User: The target is carboxymuconolactone decarboxylase from Rhodococcus.

Target sequence: MLRLDLPDTDNLAAAAGALSPRIWDDLVAFNGAARTHARLSGREFEAARYRIALINDCNLCQSRRGAPGEEEGGAGIPESFYEAVTTWREDQSPFSERESLAIEFAERFALDHIALHDDEVFWDRLHASFSDPELVDLGLVIAGFIGGGRFHRVFGTDSVCMVDLSARNA

Starting nanobody, numbered sequentially along the chain: QVQLQESGGGLVQPGGSLRLSCAASGSSLTDYLPGWYRQPPGKQREWVATILDNGTAYYADSVKGRFAISRDNAKNTVYLQMNDLKPEDTAVYYCNAKDFFESSWGQGTQVTVSS

The two are predicted to dock like this:
């Protein structure tokens, strides 16, 4: 249910942004900086992003594609990857260690940050795979995914036309 | 990624008019939130106007009633009609198109309002 008085438009997210353009500008600039500068592979970035999109129950966020560094016109990350992120707790075999850690860190950051801070074994695994600068990058991009996606879910601006996303991998 | 090219800036006397154009290429503007921004001398860039895909427009208070943003989707172009120009409207005007993830900026066009 939409919680804002917005005009009839196919792009509710943009309409909401137009009501607070200065803050929206800085949010978009932050997202651009995150995509450009985060020291993560495209798969690592998208694994964390998509896991947060699922947690936020944000349809707009779940529909987004295009990993950082993906070549224009290239095949991109296949839909089977996004399907695998959905079930990562049951089957982690499709993911590298860094990808699996990015997904788990994102989920626990969003859902259980107090216990995450105190989990010595998990932090040991993180530091074995990521440098401190990489962990700061990962934490900052996750914070952005949580805030932005949750905004759209809370205000009801996450509505999109339902499309068969599996067809993109055929 | 969308590429943006502004045109139509220049020198004009107070009370005059100018029409800025922003031609987009590489992608359709309907996938973005297009708008105009300006950077006055010695100041930070500020928002001027935004237009939705259905033509609904929003304006900064300082330009309401004087400026009109419009779009021509067939030409993939956004316009800014600036009327009753004042010296404080002097700035570099930038076209912008953004989505949730990133934005694209044009190179800017100078508008100078001086007697």
């Amino acid at each position: 249910m939409l919680r804002l008085d917005l005009p009839d438009t196919d792009n509710l997210a943009a309409a909401a942004g137009a009501l607070s353009p200065r803050i929206w500008d800085d949010l978009v600039a932050f997202n651009g900086a995150a995509r450009t500068h985060a020291r993560l592979s495209g798969r690592e970035f998208e694994a964390a992003r998509y896991r947060i999109a699922l947690i936020n129950d944000c349809n707009l966020c779940q529909s987004r594609r295009g990993a950082p560094g993906e070549e224009e016109g290239g095949a991109g990350i296949p839909e089977s990857f996004y399907e695998a992120v959905t079930t990562w707790r049951e089957d982690q075999s499709p993911f590298s260690e860094r990808e699996s850690l990015a997904i788990e860190f994102a989920e626990r950051f969003a859902l259980d940050h107090i216990a995450l801070h105190d989990d010595e074994v998990f932090w040991d695994r993180l530091h074995a795979s990521f440098s401190d600068p990489e962990l700061v990058d990962l934490g900052l991009v996750i914070a952005g995914f949580i805030g932005g996606g949750r905004f759209h879910r809370v205000f009801g601006t996450d509505s999109v036309c339902m499309v068969d996303l599996s067809a993109r991998n055929a | 990624q969308v590429q943006l090219q502004e045109s139509g800036g220049g020198l004009v006397q107070p009370g005059g008019s100018l029409r800025l154009s922003c031609a987009a290429s590489g992608s359709s503007l309907t996938d973005y939130l297009p708008g105009w921004y300006r950077q006055p001398p010695g100041k930070q860039r500020e928002w001027v106007a935004t237009i939705l895909d259905n033509g609904t427009a929003y304006y900064a208070d300082s330009v309401k009633g004087r400026f009109a943003i419009s779009r021509d989707n067939a030409k993939n172009t956004v316009y800014l009609q600036m009327n009753d120009l004042k010296p404080e409207d002097t700035a570099v005007y930038y076209c912008n198109a953004k989505d949730f993830f990133e934005s694209s900026w044009g190179q800017g066009t100078q508008v100078t309002v001086s007697s």

Reply: Every structure and outcome here comes from comparing computed models of the complex, not from measurement.

User: Round 1 makes N54D+Y58L+F101W in the nanobody. Which binds more strongly, the variant or its parent, the best design so far?

Reply: The parent is predicted to bind more strongly, so it stays. In its CDR2, N54 hydrogen-bonds to the backbone of target D8, and Y58 rests on target A18 and L19. In CDR3, F101 lies against target R64 and makes a backbone hydrogen bond with target G32. The variant has no reliable placement, so the loss cannot be traced to one mutation.

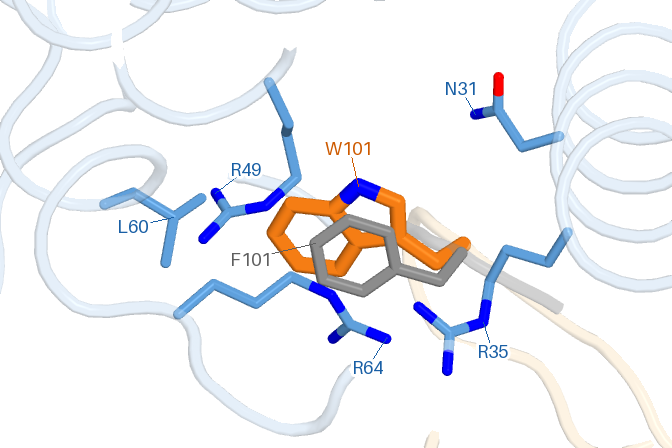
F101W near target N31, R35, R49 and R64, with the old side chain gray, the new one orange and target residues blue. Here and below, any dashes link polar atoms that lie close in one sampled model; the text goes by what most predictions agree on, which may be fewer bonds.

User: Round 2 is L33D+F101W+E102G. Does it bind more tightly or more loosely than the parent?

Reply: More tightly, by prediction, and it becomes the parent. In CDR1, D33 keeps leucine's contact with target A14 and adds a hydrogen bond to target N11. W101 retains the bond to target G32, packs against target N31, R35, F45, R49, G66 and F145, and hydrogen-bonds to the backbone of target R65. Tryptophan offers a broader ring and an NH donor, which plausibly suit this aromatic, arginine-rich patch. G102, like the glutamate before it, only grazes the target.

The pose also shifts, moving binder F100 from target W24, G148 and H152 to R64 and F145. No single mutation can take the credit.

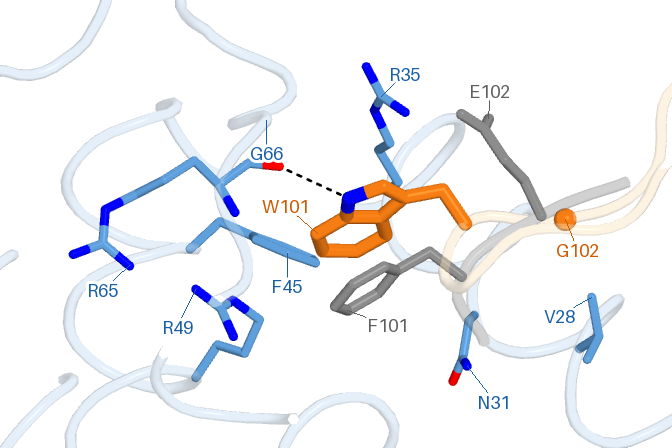
F101W+E102G with target V28, N31, R35, F45, R49 and R65.

User: Should round 3, F100V, be considered a downgrade from the parent?

Reply: Yes, a large predicted downgrade, and it is dropped. The parent's F100 sits against target R64 and F145 while its backbone bonds to target N31. With valine, no dependable pose emerges. A short, branched side chain probably cannot fill the space the ring occupies.

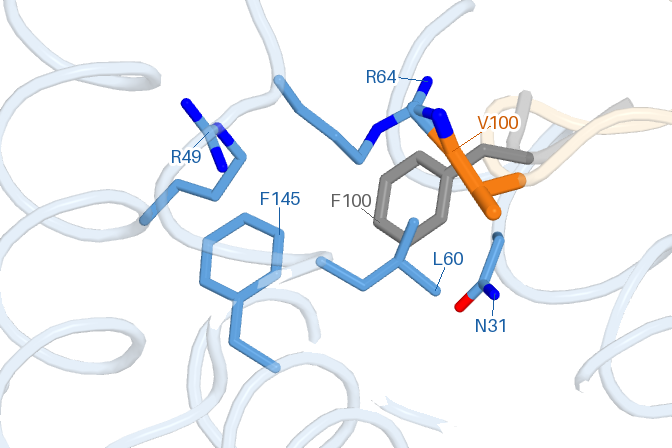
F100V with target N31, R64 and F145.

User: Rank round 4, D99Y, against the parent.

Reply: The variant appears stronger in the models and is the new parent. In CDR3, D99 only brushes target V28, whereas Y99 lies against target A67 and P68. Neighboring F100 also gains packing with target N31. Aromatic rings often sit well on proline, so the gain may come from giving a nearly idle position a nonpolar surface to cover.

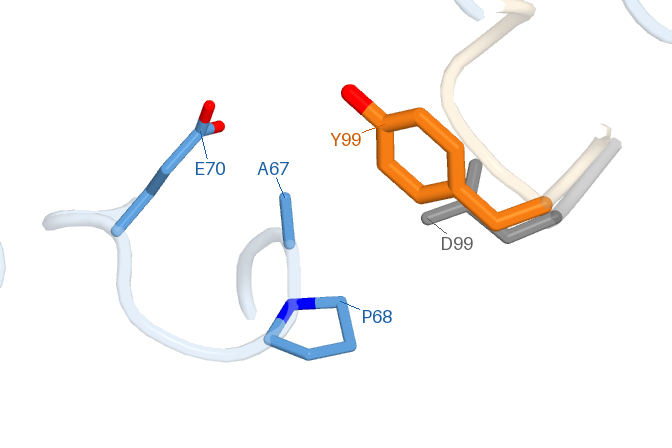
D99Y with target A67, P68 and E70.

User: Does round 5, T30S+D53S+N54D, tighten or loosen binding?

Reply: It is predicted to loosen it, so the parent stays. Binder position 30 has no steady contact either way. D53 hydrogen-bonds to target T9 and the backbone of D10, while S53 bonds only to D10. D54 still touches target T9 but loses asparagine's bond to the D8 backbone. Elsewhere, binder Y32 gains a bond to target E72 and Y58 meets target P7, apparently too little to offset the thinner CDR2 network.

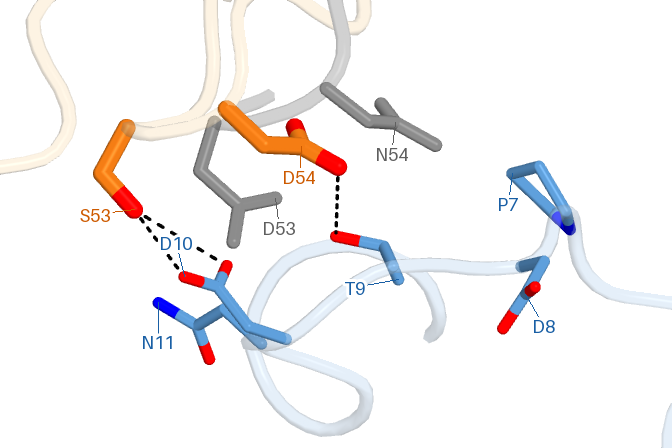
D53S+N54D with target D8, T9 and D10.

User: Is round 6, D31E+K98I, a downgrade?

Reply: Yes, the computed drop is steep, and neither mutation is kept. In the parent, D31 of CDR1 touches target P68, and K98 of CDR3 forms a salt bridge with target D25 while leaning on V28. The variant cannot be placed with confidence. Isoleucine cannot pair with an acid, making the lost bridge a likely cause, though D31E may contribute.

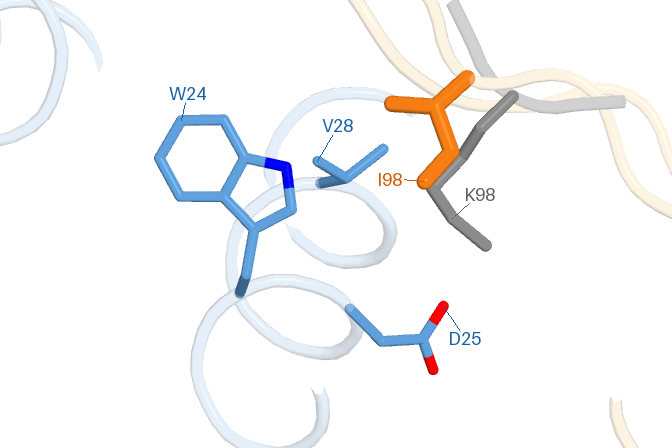
K98I with target W24, D25 and V28.

User: Round 7 is D53S alone. Which binds more strongly, variant or parent?

Reply: The parent, according to the prediction, and it stays. Serine again trades the bonds to target T9 and the D10 backbone for a bond to D10, while binder Y58 picks up target P7 and A15. Removing an acid beside target D10 might seem helpful, but aspartate's hydrogen bonds apparently outweigh that repulsion. This mutation could also account for the loss in round 5.

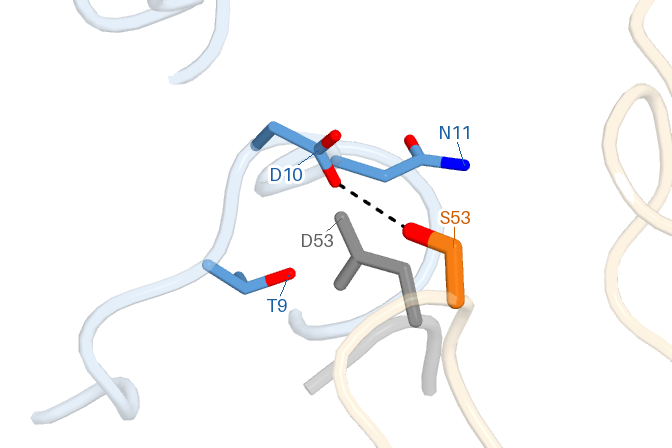
D53S with target T9, D10 and N11.

User: With K98R+S103G in round 8, is binding tighter or looser?

Reply: Far looser in the prediction, so both are discarded. The parent's K98 pairs with target D25, and S103 only skims target V28. The variant's pose is too uncertain to read. Arginine keeps the positive charge, so lysine's shape may matter too, or a second consecutive glycine may make CDR3 too flexible.

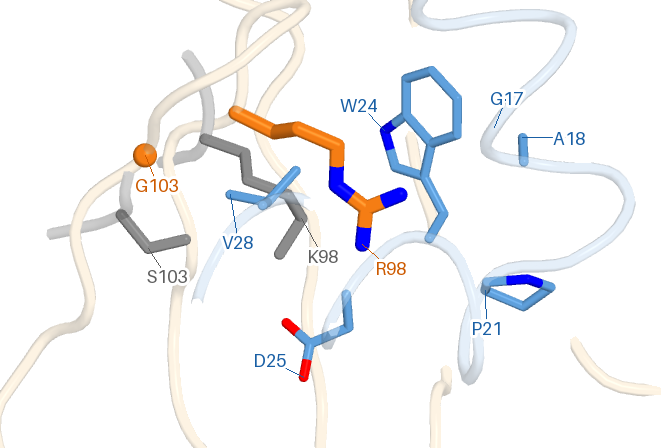
K98R+S103G with target P21, W24, D25 and V28.

User: Does round 9, S27E+G102A, count as a downgrade?

Reply: Yes, a large one as modelled, and the parent stands. In CDR1, E27 loses serine's faint touch on target P68. A102 still grazes target V28 but no longer G32. The pose shifts, and binder F100 loses its bond and packing with target N31, along with its contact with F145. New packing of D33, Y99 and F100 on target N11, R168 and L60, respectively, does not compensate. Glycine may permit a loop shape that seats F100, although S27E is not ruled out.

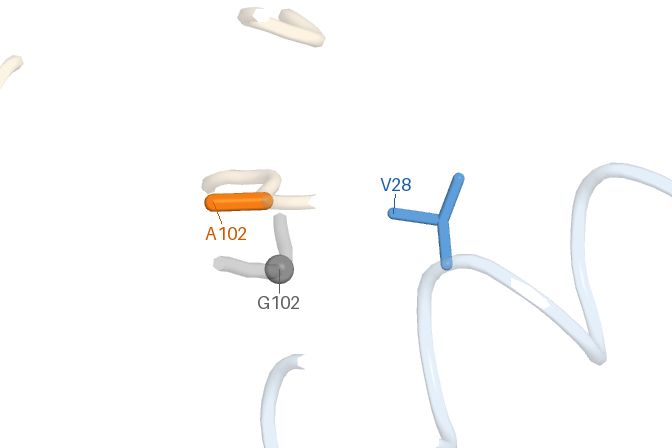
G102A with target V28.

User: How does round 10, F100L, rank against the parent?

Reply: The parent is expected to bind much more strongly and is retained. L100 reaches target L60 and R64 but lacks phenylalanine's contacts with target N31 and F145. Binder W101 also loses target F45 and its bond to the R65 backbone. Together with F100V, this suggests that being hydrophobic is not enough: the ring seems to fill its own site and position its neighbor.

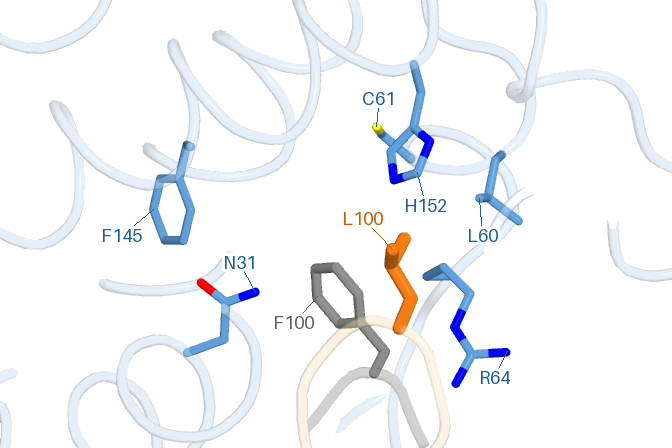
F100L with target N31, L60, R64 and F145.

User: Round 11 is W101F+G102E+S103L. Does it hold the target more tightly or more loosely?

Reply: More loosely, the models suggest, so it is not carried forward. F101 keeps target N31, R35 and R49 but loses F45, G66 and F145, plus the bonds to G32 and R65. E102 barely reaches target V28, while L103 gains packing on V28 and A29. Binder F100 also lets go of target N31, and D53 of the target's D10 backbone. The pattern fits a preference for tryptophan at 101, without isolating it.

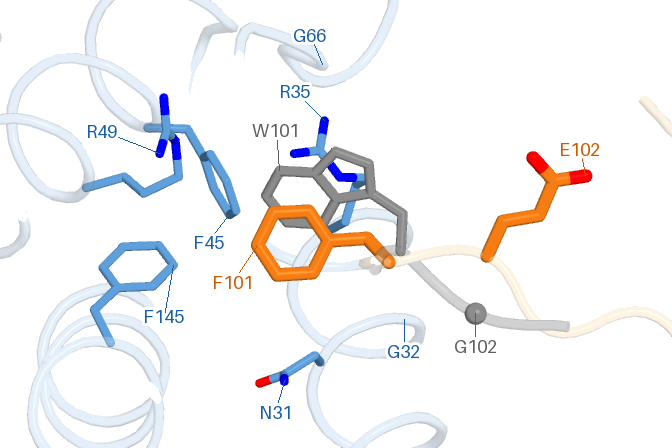
W101F+G102E with target N31, R35, F45, R49 and F145.

User: Should Y32N+D53N, round 12, be considered a downgrade?

Reply: Yes, predicted binding falls sharply, and the parent remains. Its Y32 hardly meets target P68, while D53 bonds to target T9 and the D10 backbone. The variant has no trustworthy pose, so contacts cannot explain the size of the loss. Asparagine may accept those bonds less well, or Y32 may support the shape of CDR1.

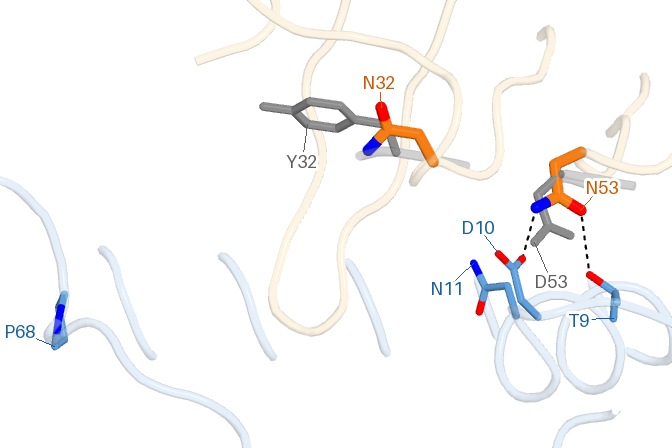
Y32N+D53N with target T9, D10, N11 and P68.

User: Rank round 13, D31F+K98N+G102V, against the parent.

Reply: The parent is computed to be far stronger and is kept. The mutations alter the residue touching target P68, remove the charge that pairs with target D25, and put a branched side chain in place of a flexible glycine. Any of these could matter, and the variant yields no clear pose to distinguish them.

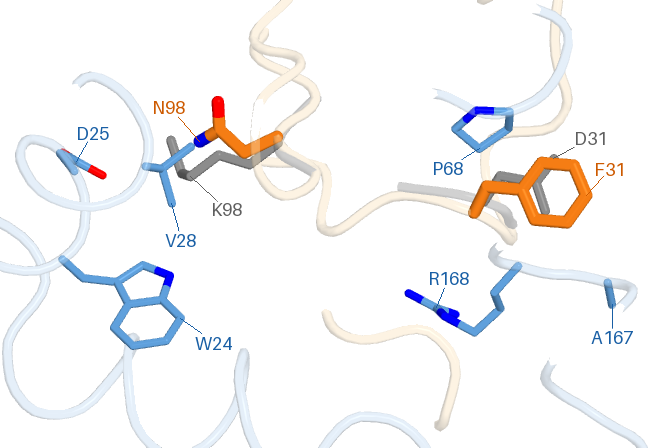
D31F+K98N laid onto the parent's pose, with target W24, D25, V28 and P68.

User: Is binding tighter or looser with D33Y in round 14?

Reply: Much looser, by prediction, so D33 stays. Tyrosine packs against target N11 and A14 but lacks aspartate's hydrogen bond to N11. In CDR3, F100 loses target F145 and W101 loses target N31. A small hydrogen-bond acceptor seems to suit this spot, whereas a bulky ring may disturb how the other loops sit.

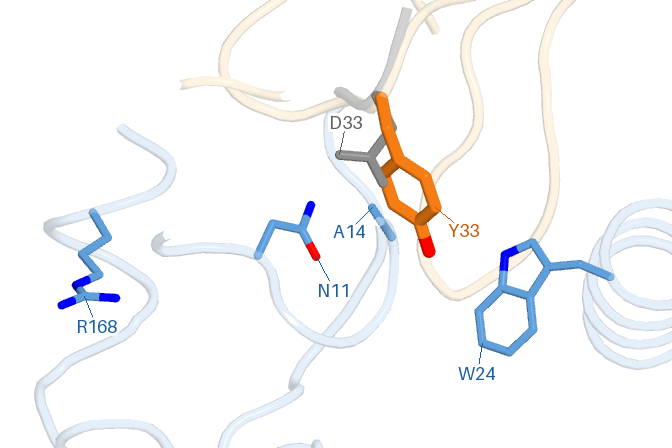
D33Y with target N11, A14, W24 and R168.

User: Is K98P, round 15, a downgrade?

Reply: Yes, a severe one in the models, and it is dropped. Lysine's salt bridge to target D25 and packing on V28 give way to an uncertain pose. This single mutation shows that the position matters in itself. Proline both removes the charge and constrains the backbone, however, so the salt bridge may be only part of the reason.

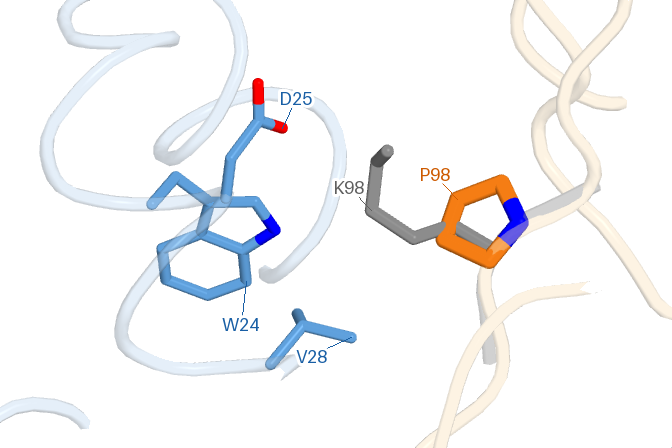
K98P laid onto the parent's pose, with target W24, D25 and V28.

User: Round 16 is S27G+D33P+K98L. Which is stronger, variant or parent?

Reply: The parent, by a wide predicted margin, and it carries on. Its S27 makes little contact, but D33 bonds to target N11 and K98 pairs with target D25. Proline and leucine side chains can supply neither interaction, which may be why the variant finds no convincing placement. Their individual effects cannot be separated.

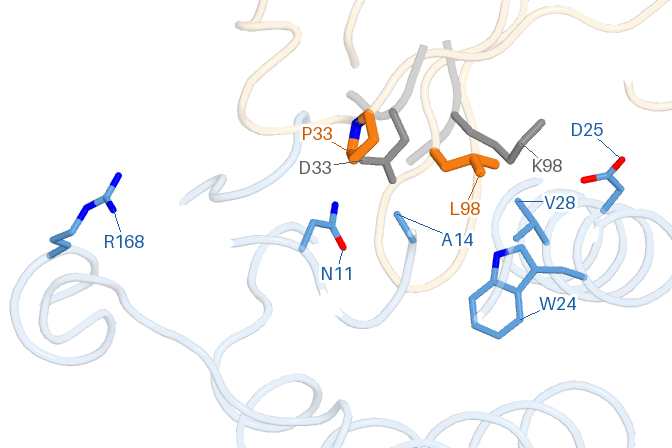
D33P+K98L with target N11, A14, D25 and V28.

User: Does round 17, N54D+Y58L, bind more tightly or more loosely than the parent?

Reply: More tightly in the prediction, and both mutations are kept. D54 gives up asparagine's bond to the target's D8 backbone and bonds to target T9 and the D10 backbone, despite the nearby like charge. L58 covers target A18 as tyrosine does. Binder W47 gains packing on target A18, and T56 on target T9. In exchange, D53 loses its bond to T9, and D33 and L52 lose target A14 and A15, respectively.

D54 seems to take over the role of D53, though neither mutation is tested alone. The same pair appears in the unfavorable round 1, which suggests that its value depends on the surrounding sequence.

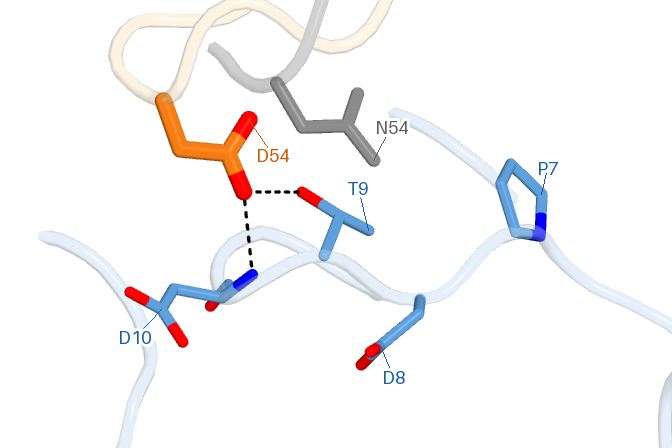
N54D with target P7, D8, T9 and D10.

User: Which design is best overall?

Reply: The round 17 design, which carries L33D+N54D+Y58L+D99Y+F101W+E102G. It is predicted to bind far better than the start, with a confidently modelled interface.

Final sequence: QVQLQESGGGLVQPGGSLRLSCAASGSSLTDYDPGWYRQPPGKQREWVATILDDGTALYADSVKGRFAISRDNAKNTVYLQMNDLKPEDTAVYYCNAKYFWGSSWGQGTQVTVSS

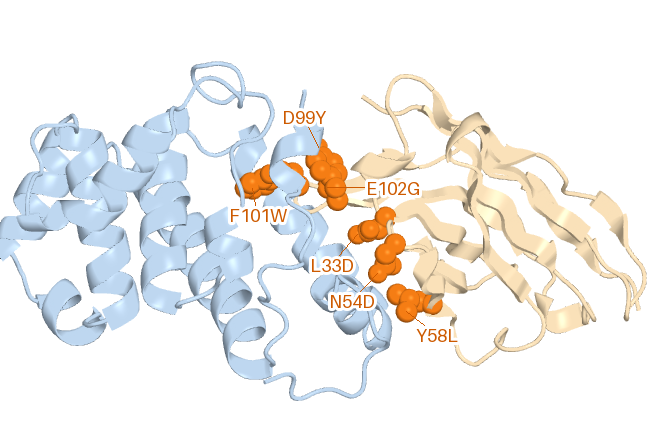
The whole final complex, with the target pale blue, the binder pale orange and side chains that differ from the start as orange spheres.

User: What does this target want from a binder?

Reply: The predictions favor an aromatic pair in CDR3: F100 against target N31, R64 and F145, and W101 against target N31, R35, F45, R49 and F145. They also favor lysine at 98, bridging to target D25 and lying along W24 and V28. Glycine at 102 may help seat the loop. Tyrosine is preferred over aspartate at 99, although its packing is not among the final contacts.

Along target T9, D10 and N11, the models favor small hydrogen-bond acceptors, with aspartates at binder 33 and 54 and D53 retained beside them. Binder L52 and T56 add packing on target T9, and L58 on target A18. The framework contributes too: Y37 bonds to target D25, Q44 bonds to target R22, and W47 covers target A18 and P21.

The predictions argue against valine or leucine at 100, tyrosine at 33, serine at 53 and proline at 98. Every variant that replaces K98, even with arginine, is predicted to bind far more weakly, though most carry other mutations as well.